# Reading an antibody interface with bacterial glutaredoxin

The target is a bacterial glutaredoxin: MITRPIILTAEKLFNTTPIERSEEEQAAIDEQTRSMAMYEFQACPYCVKTRRALKRLNLKIECRDALNNQEYKQELTTKGGKFQVPCLRINDKDQDIWMYESSDIIKYLDQRFGSAVS

The starting binder is an antibody Fv: VH: QVQLQQSGPRLVRPSQTLSLTCAISGDSVNSNLRGWSWIRQSPSRGLEWLGRTLRIGTPLNDYAVSVKSRITVNPDTSRNQFTLQLNSVTPEDTALYYCARSELGQRGRGDYLDYWGQGTLVTVSS VL: QSALTQPASVSGSPGQSITISCTGTSSDTGYIDYISWYQQHPDKAPKVLLYEVSKRPSGVSSRFSGSKSGNTASLTISGLQAEDQADYHCSSSASIFSHVFGGGTKLTVL

The predicted pose of the binder on its target:
């Protein structure tokens, strides 16, 4: 699969500088992201774009390999309703939100955790 | 029972800012997983969604491309209301303006507008 | 131009079933999977009839039903009544950051 090695190589070559925060600010961010998970394939171009946003925003969101892990594949398919990546799962107490589409995910993360004024 | 009550001016001059208010009873503007939208209606364009504020852990704002540079939607928790500000209006902004509650669908994907305000007819003319 | 196309008008007689279509202008399934329908009587605000194609909120008559096929969603009104004479709007929210309306359909009950 010629495209998979190229995608992974490009990811290594394009480093993203994370947002710098105080330890207290970062701890507050990390507490909020504990309820989130990103379902992904390692070599999917949209997943690469999304992981770059996670790095840029310095977010510790658990990444779940839905290609090689059958439990995550089944969670994404049945609870999310569609076997499609990337997908951000947000567990907000009594309701799971399953956000598909990398552009929506990135916009949400930028608005919630970006350094720009909200 | 949720009710949305609109208020605001009915005549606005070109180049001025249109400001409308939607007061909420039976729900909180600050409710998580709840959105608050503005829609307008005219004979030439029909119903047109303008923008929304939606809380998923934090307020998220989204605006229609056609008005994105001129619009702001703000929640006001202390008065339990939300507002529309549309800057630099022209006669083409003449319309019947509605506020509405955005309810999320299953799994938090997509929304629909389950409660609407009564409508405010706004005329933009000199 | 709206991304959702509806017929400008439809008509039917009391007791009949009628169908109003809403067709996306793109093959993006996000538009059709999240179609909602609104009824609007003259001088009144719209009222939601259906969401996510076929789901009916509490208090909406079972005479209103929805379906989809390909890139087209359909609202069906069975047992047509005089009070069903109104404008009907389809709408899609393909994501939490977008929302569009169709052009609307005027239903006349003969």
């Amino acid at each position: 699969m010629i495209t998979r090695p190229i995608i992974l190589t490009a990811e290594k070559l394009f480093n993203t500088t994370p947002i710098e925060r105080s330890e207290e600010e970062q701890a507050a961010i990390d507490e909020q992201t504990r309820s989130m998970a990103m379902y992904e394939f390692q070599a999917c171009p949209y997943c690469v774009k999304t992981r770059r946003a996670l790095k840029r925003l310095n977010l510790k969101i658990e990444c779940r390999d839905a290609l090689n892990n059958q439990e995550y594949k089944q969670e994404l398919t049945t609870k999310g309703g569609k076997f499609q990546v990337p997908c951000l799962r947000i567990n907000d107490k009594d309701q799971d939100i399953w956000m598909y589409e990398s552009s929506d995910i990135i916009k949400y993360l930028d608005q919630r955790f970006g350094s720009a004024v909200s | 029972q949720v009710q949305l009550q609109q208020s605001g001016p009915r005549l606005v001059r070109p180049s001025q800012t249109l400001s409308l208010t939607c007061a909420i009873s039976g729900d909180s503007v600050n409710s998580n997983l709840r959105g608050w939208s503005w829609i307008r209606q005219s004979p030439s364009r029909g119903l047109e969604w303008l923008g929304r504020t939606l809380r998923i852990g934090t307020p998220l704002n989204d605006y229609a491309v056609s008005v994105k540079s001129r619009i702001t939607v703000n929640p006001d928790t202390s008065r339990n209301q939300f507002t529309l500000q549309l800057n630099s209006v022209t006669p083409e902004d003449t319309a019947l303006y509605y506020c509405a509650r955005s309810e999320l669908g299953q799994r938090g994907r997509g929304d629909y507008l389950d409660y609407w305000g009564q409508g405010t007819l706004v005329t933009v003319s000199s | 131009q709206s991304a959702l196309t509806q017929p400008a008008s439809v008509s039917g007689s009391p007791g009949q079933s009628i169908t109003i279509s809403c067709t996306g202008t793109s093959s993006d399934t996000g538009y059709i999977d999240y179609i909602s329908w609104y009824q609007q009587h003259p001088d009144k605000a719209p009222k939601v009839l259906l969401y996510e194609v076929s789901k009916r909120p509490s208090g909406v008559s079972s005479r209103f039903s929805g379906s989809k096929s390909g890139n087209t969603a359909s609202l069906t009104i069975s047992g047509l009544q005089a009070e069903d004479q109104a404008d009907y709007h389809c709408s899609s929210s393909a994501s939490i950051f977008s929302h569009v309306f169709g052009g609307g359909t005027k239903l006349t009950v003969l």

The site spans a target strand from Gln95 to Tyr100, a helix carrying Asp104, Lys107, Tyr108, Gln111 and Arg112, and the stretch from Thr78 to Lys82. CDR-H3 lies against the strand, while CDR-H2 and CDR-L3 meet the helix.

Binder residues carry H: or L: for the heavy or light chain, target residues have no prefix, and numbering is sequential along each chain. None of these binders has been made or assayed, so structures and outcomes alike are predictions. Each variant is built on and compared with the baseline, the best design so far.

## 1. What does H:Leu60Thr/H:Asn61Thr/H:Arg107Leu do?

It is predicted to bind far worse. In the baseline, H:Arg107 hydrogen-bonds to the backbone of Thr78 and Lys79, which a leucine side chain cannot do, and H:Leu60 rests against Tyr108 and Gln111. Either change could matter, but the variant cannot be placed reliably on the target.

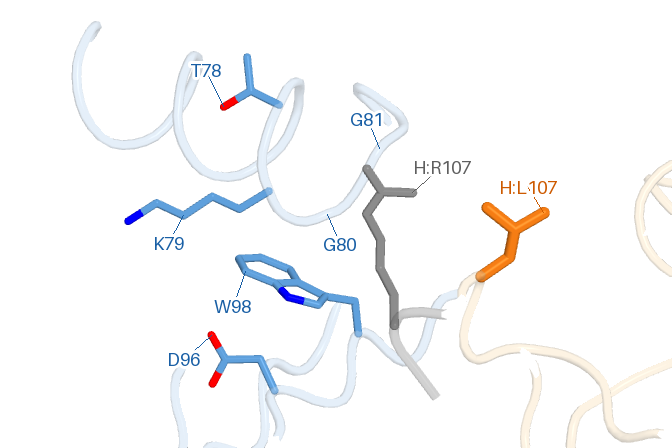
H:Arg107Leu overlaid on the baseline pose near Thr78, Lys79 and Trp98, with the old side chain gray, the new one orange and target residues blue. Throughout, dashed lines are the polar contacts of just the one model drawn; a bond that most other predictions lack is treated as absent in the text.

## 2. How does H:Asn61Gln/L:Phe97Trp fare?

Predicted binding is about the same, so the baseline stays. H:Gln61 still bonds to Gln111 through its backbone. L:Trp97 keeps the packing against Asp104, Lys107 and Tyr108 and adds a hydrogen bond, but H:Arg107 loses its bonds to Thr78 and Lys79, perhaps offsetting that gain.

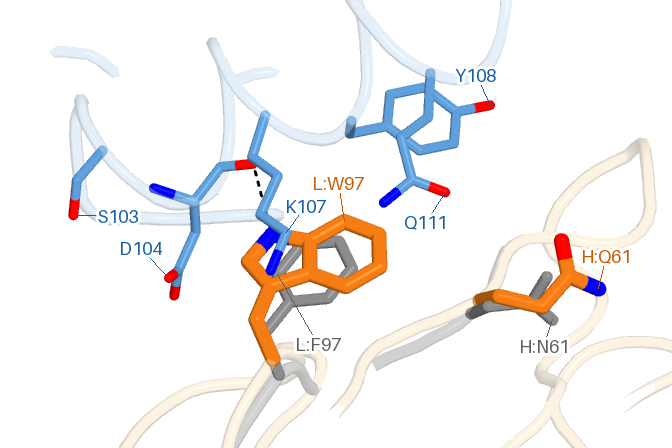
L:Phe97Trp and H:Asn61Gln beside Asp104, Lys107, Tyr108 and Gln111.

## 3. What about H:Ile56Pro/L:Phe97Ile?

This pair underperforms badly in silico and yields no dependable pose. Both original residues lean on Tyr108, and H:Ile56 also bonds to it through its backbone. Proline may distort that backbone, while isoleucine lacks phenylalanine's flat ring.

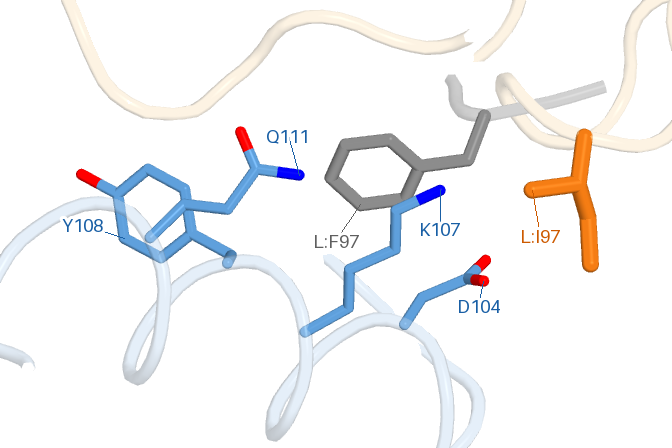
L:Phe97Ile overlaid on the baseline pose near Asp104, Lys107 and Tyr108.

## 4. Where does H:Leu60Ile/L:Ser95Ala/L:Phe97Tyr land?

It is a far poorer predicted binder. Alanine removes the hydroxyl that L:Ser95 offers Asp104, and the other substitutions reshape side chains lying against Tyr108. With the pose uncertain, the cause remains open.

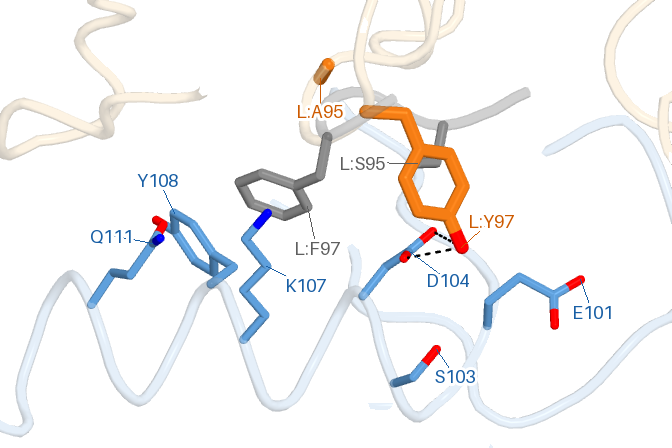
L:Phe97Tyr and L:Ser95Ala near Asp104, Lys107 and Tyr108.

## 5. What comes of H:Arg107Gln/L:Phe97Arg?

Predicted binding is much weaker, again without a trustworthy pose. Glutamine shortens the side chain that reaches Thr78 and Lys79. L:Arg97 would put a positive charge where a ring lies against Lys107, a plausible source of repulsion.

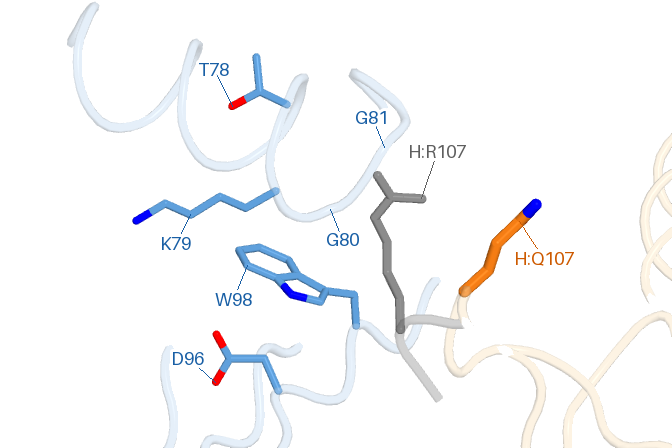
H:Arg107Gln overlaid on the baseline pose near Thr78, Lys79 and Trp98.

## 6. How does H:Glu103Gln/L:Gly30Arg compare?

It is predicted to bind better and becomes the baseline. L:Gly30 in CDR-L1 has no lasting contact, whereas arginine reaches Glu101 and forms a salt bridge. That is the likeliest explanation, although removing the negative charge of H:Glu103 may help even without direct contact.

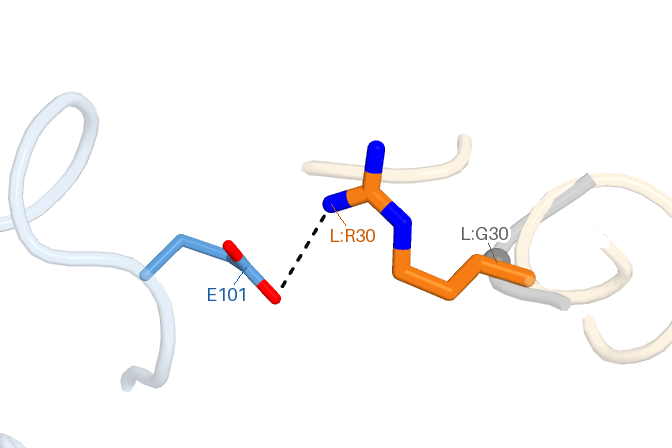
L:Gly30Arg beside Glu101.

## 7. What happens with H:Asn32Thr/H:Gly108Leu/H:Arg109Tyr?

The variant outperforms the baseline in silico, and all three substitutions carry forward. In CDR-H3, H:Leu108 covers the hydrophobic Ile97 and Met99, where glycine offers almost nothing. H:Tyr109 removes a positive charge near Lys82, stays against Tyr100, and hydrogen-bonds to Asp104 and the Tyr100 backbone. H:Thr32 keeps the bond to Asp92.

Nearby, H:Gln106 bonds to Gln95 and takes over backbone pairing with Trp98 from H:Arg107. A closer fit along the strand probably helps, though no single substitution can claim the credit.

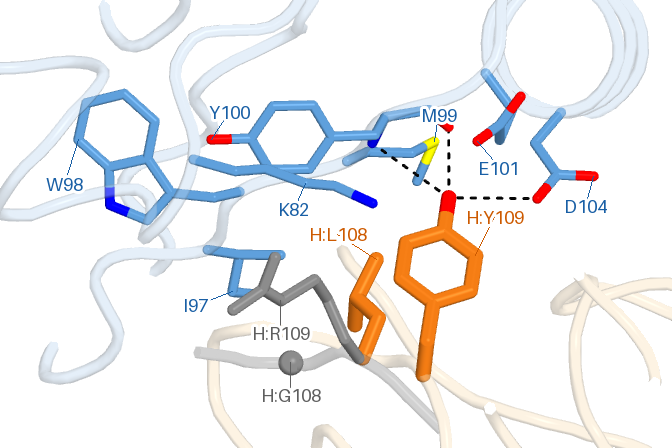
H:Arg109Tyr and H:Gly108Leu among Lys82, Ile97, Met99, Tyr100 and Asp104.

## 8. What is the effect of H:Leu60Tyr/L:Ile96Leu/L:Phe97Thr?

Predicted binding is weaker. H:Tyr60 touches more of the helix than leucine does, but the small L:Thr97 leaves Tyr108 and only grazes Asp104 and Lys107. L:Leu96 also loses a backbone hydrogen bond to Asp104. The losses seem to outweigh the added packing.

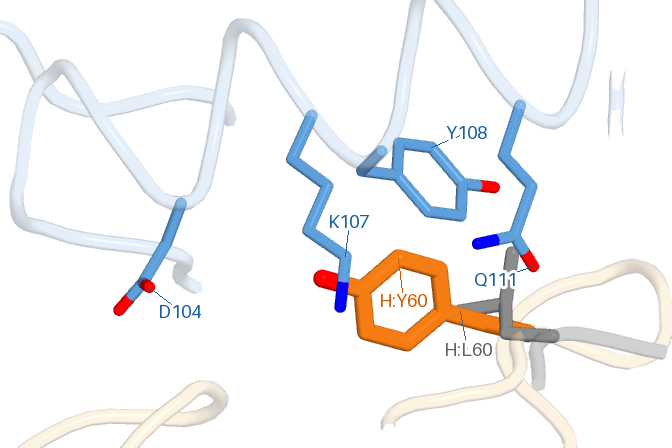
H:Leu60Tyr beside Lys107, Tyr108 and Gln111.

## 9. How does H:Gly57Ile/H:Gln106Arg/H:Tyr109Arg do?

It underperforms in silico. H:Ile57 gains packing against Arg112, but H:Arg106 gives up Gln95 and Asp96, and H:Arg109 loses the Tyr100 packing and the Asp104 bond. The arginines look like the costly part.

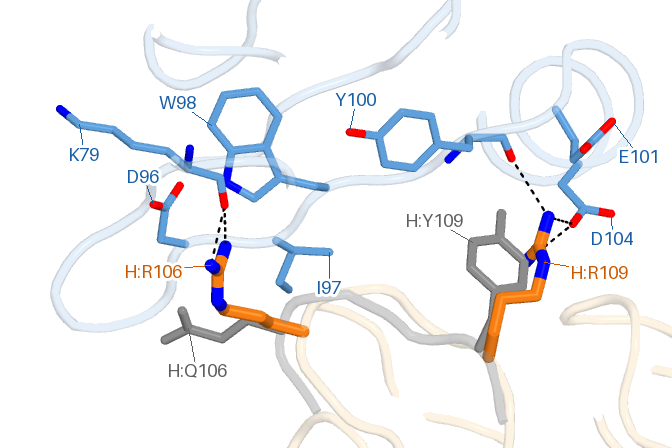
H:Gln106Arg and H:Tyr109Arg near Asp96, Trp98, Tyr100 and Asp104.

## 10. What does H:Arg107Asn/L:Ser95Arg change?

The result is a much poorer predicted binder. L:Arg95 forms a salt bridge with Asp104, yet the short H:Asn107 no longer reaches Thr78 or Gly80, and H:Gln106 loses its bond to Gln95. A new charge pair does not guarantee a better interface.

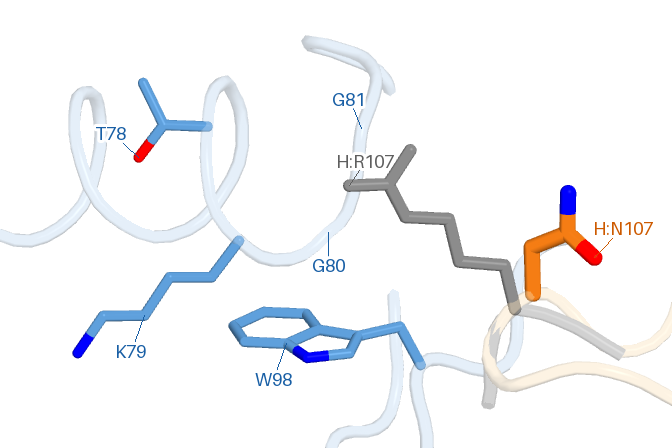
H:Arg107Asn near Thr78, Gly80 and Trp98.

## 11. What about H:Thr58Tyr/H:Tyr109Trp?

It roughly ties the baseline in silico and is not kept. H:Tyr58 meets Arg112 as threonine does. H:Trp109 loses tyrosine's hydrogen bonds but still lies against Tyr100, suggesting that aromatic packing supplies much of this position's value.

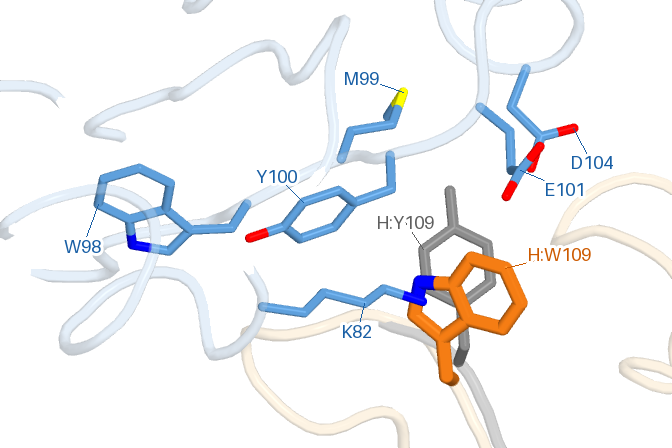
H:Tyr109Trp beside Tyr100, Glu101 and Asp104.

## 12. Where does H:Gly57Glu/L:Arg30His land?

It is predicted to bind far worse. H:Glu57 bonds to Gln95 but brings a negative charge close to Asp92. L:His30 trades the Glu101 salt bridge for a hydrogen bond to Lys82. Both changes plausibly spoil the charge match.

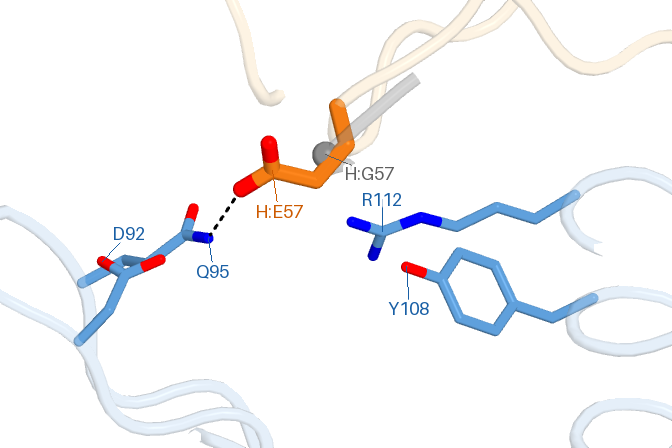
H:Gly57Glu among Asp92, Gln95 and Arg112.

## 13. How does H:Asn61His/H:Leu108Tyr fare?

Predicted binding is much weaker. H:His61 preserves the backbone bond to Gln111, but H:Tyr108 comes away from Ile97 and Met99, and H:Gln106 loses its hold on the strand. The ring may be too bulky for leucine's place.

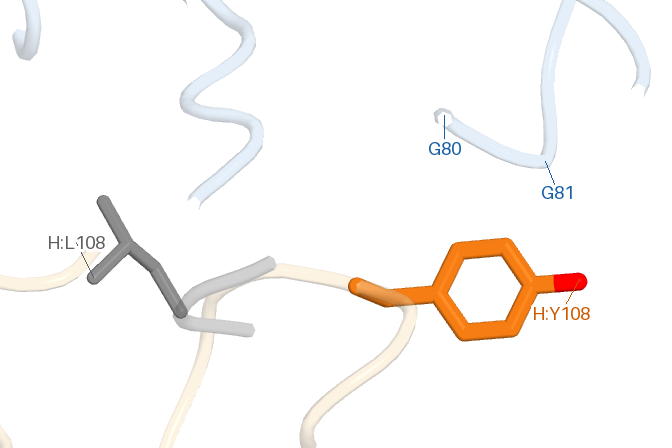
H:Leu108Tyr near Gly80 and Gly81, with the baseline overlaid on the variant's pose.

## 14. What comes of H:Leu33Ile/H:Thr58Ile/H:Leu108Pro?

This variant underperforms by a wide margin in silico. H:Ile58 still meets Arg112, but H:Ile33 only brushes Gln95 and Ile97, where leucine sits snugly. H:Pro108 keeps Ile97 and Met99, yet H:Gln106 loses Gln95 and Asp96, possibly because proline constrains the loop.

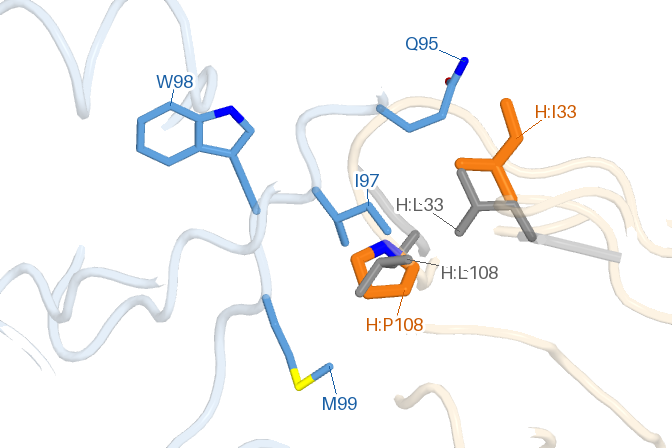
H:Leu108Pro and H:Leu33Ile beside Gln95, Ile97 and Met99.

## 15. What does H:Gly57Ile/H:Asn61Tyr do?

Predicted binding is stronger, making this the new baseline. Where glycine hardly meets the target, H:Ile57 nestles against Gln95, Ile97 and Arg112, and neighboring H:Ile56 gains contact with Ile97. H:Tyr61 retains the backbone bond to Gln111. The extra packing probably helps, and the arginines may have masked its benefit in variant 9, but H:Gly57Ile is never tried alone.

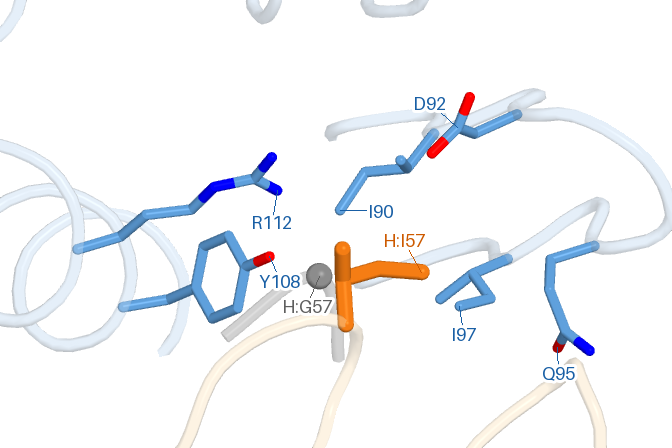
H:Gly57Ile among Gln95, Ile97 and Arg112.

## 16. How does H:Thr32Asn/H:Leu108Trp compare?

It is a far poorer predicted binder. H:Asn32 gains a bond to Gln95, but H:Trp108 leaves Ile97 and Met99 for Lys82, and H:Gln106 loses Gln95 and Asp96. As with tyrosine, a large ring here appears to unseat the loop.

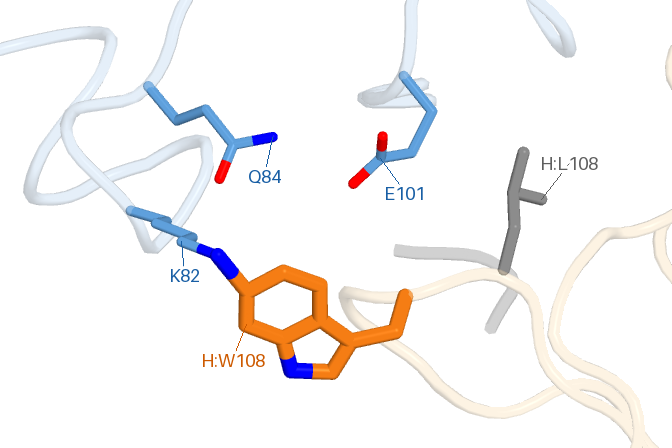
H:Leu108Trp near Lys82, Gln84 and Glu101, with the baseline overlaid on the variant's pose.

## 17. What happens with H:Gln106Phe/H:Tyr109Arg?

It is predicted to bind much worse. H:Phe106 keeps the backbone pairing with Trp98 but lacks glutamine's bonds to Gln95 and Asp96. H:Arg109 loses Tyr100, Glu101 and Asp104 and sits near Lys82, probably adding repulsion.

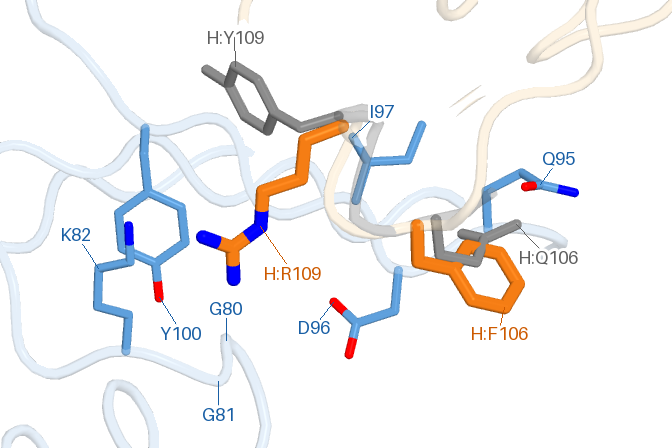
H:Gln106Phe and H:Tyr109Arg near Lys82, Gln95, Asp96 and Tyr100.

## What this target wants from a binder

The best design is variant 15, a far better predicted binder than the start. It carries H:Asn32Thr/H:Gly57Ile/H:Asn61Tyr/H:Glu103Gln/H:Gly108Leu/H:Arg109Tyr/L:Gly30Arg.

Its sequence is: VH: QVQLQQSGPRLVRPSQTLSLTCAISGDSVNSTLRGWSWIRQSPSRGLEWLGRTLRIITPLYDYAVSVKSRITVNPDTSRNQFTLQLNSVTPEDTALYYCARSQLGQRLYGDYLDYWGQGTLVTVSS VL: QSALTQPASVSGSPGQSITISCTGTSSDTRYIDYISWYQQHPDKAPKVLLYEVSKRPSGVSSRFSGSKSGNTASLTISGLQAEDQADYHCSSSASIFSHVFGGGTKLTVL

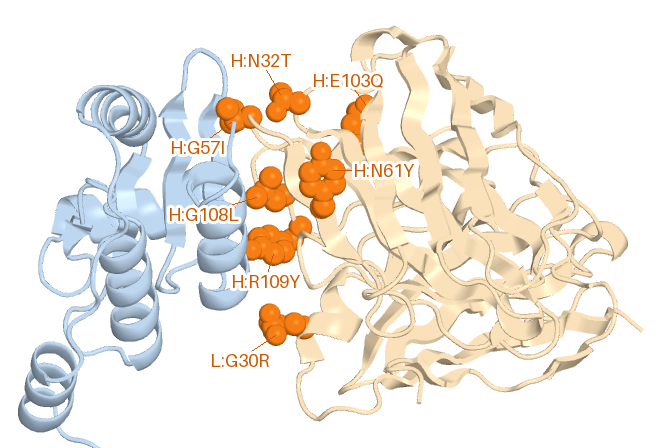
The final complex, with the target pale blue, the binder pale orange and side chains that differ from the start as orange spheres.

Because the substitutions come in groups, preferences at single positions are inferences. Along the target's strand, the predictions favor polar H:Gln106 for Gln95 and Asp96, aliphatic H:Leu108 over Ile97 and Met99, and an aromatic such as H:Tyr109 against Tyr100. Among them, the long H:Arg107 reaches the backbone of Thr78 and Lys79.

Around the helix, they favor hydrophobic H:Ile56, H:Ile57 and H:Leu60, a ring such as L:Phe97, and the small hydroxyl-bearing L:Ser95 beside Asp104. Opposite charges complete the interface, pairing L:Arg30 with Glu101 and H:Asp62 with Lys107. Heavy-chain position 61 makes its contact through the backbone and seems more forgiving.

The predictions disfavor large rings or proline in place of H:Leu108, shorter replacements for H:Arg107, and nonaromatic ones for L:Phe97. They also argue against an acid beside Asp92 or a positive charge beside Lys82.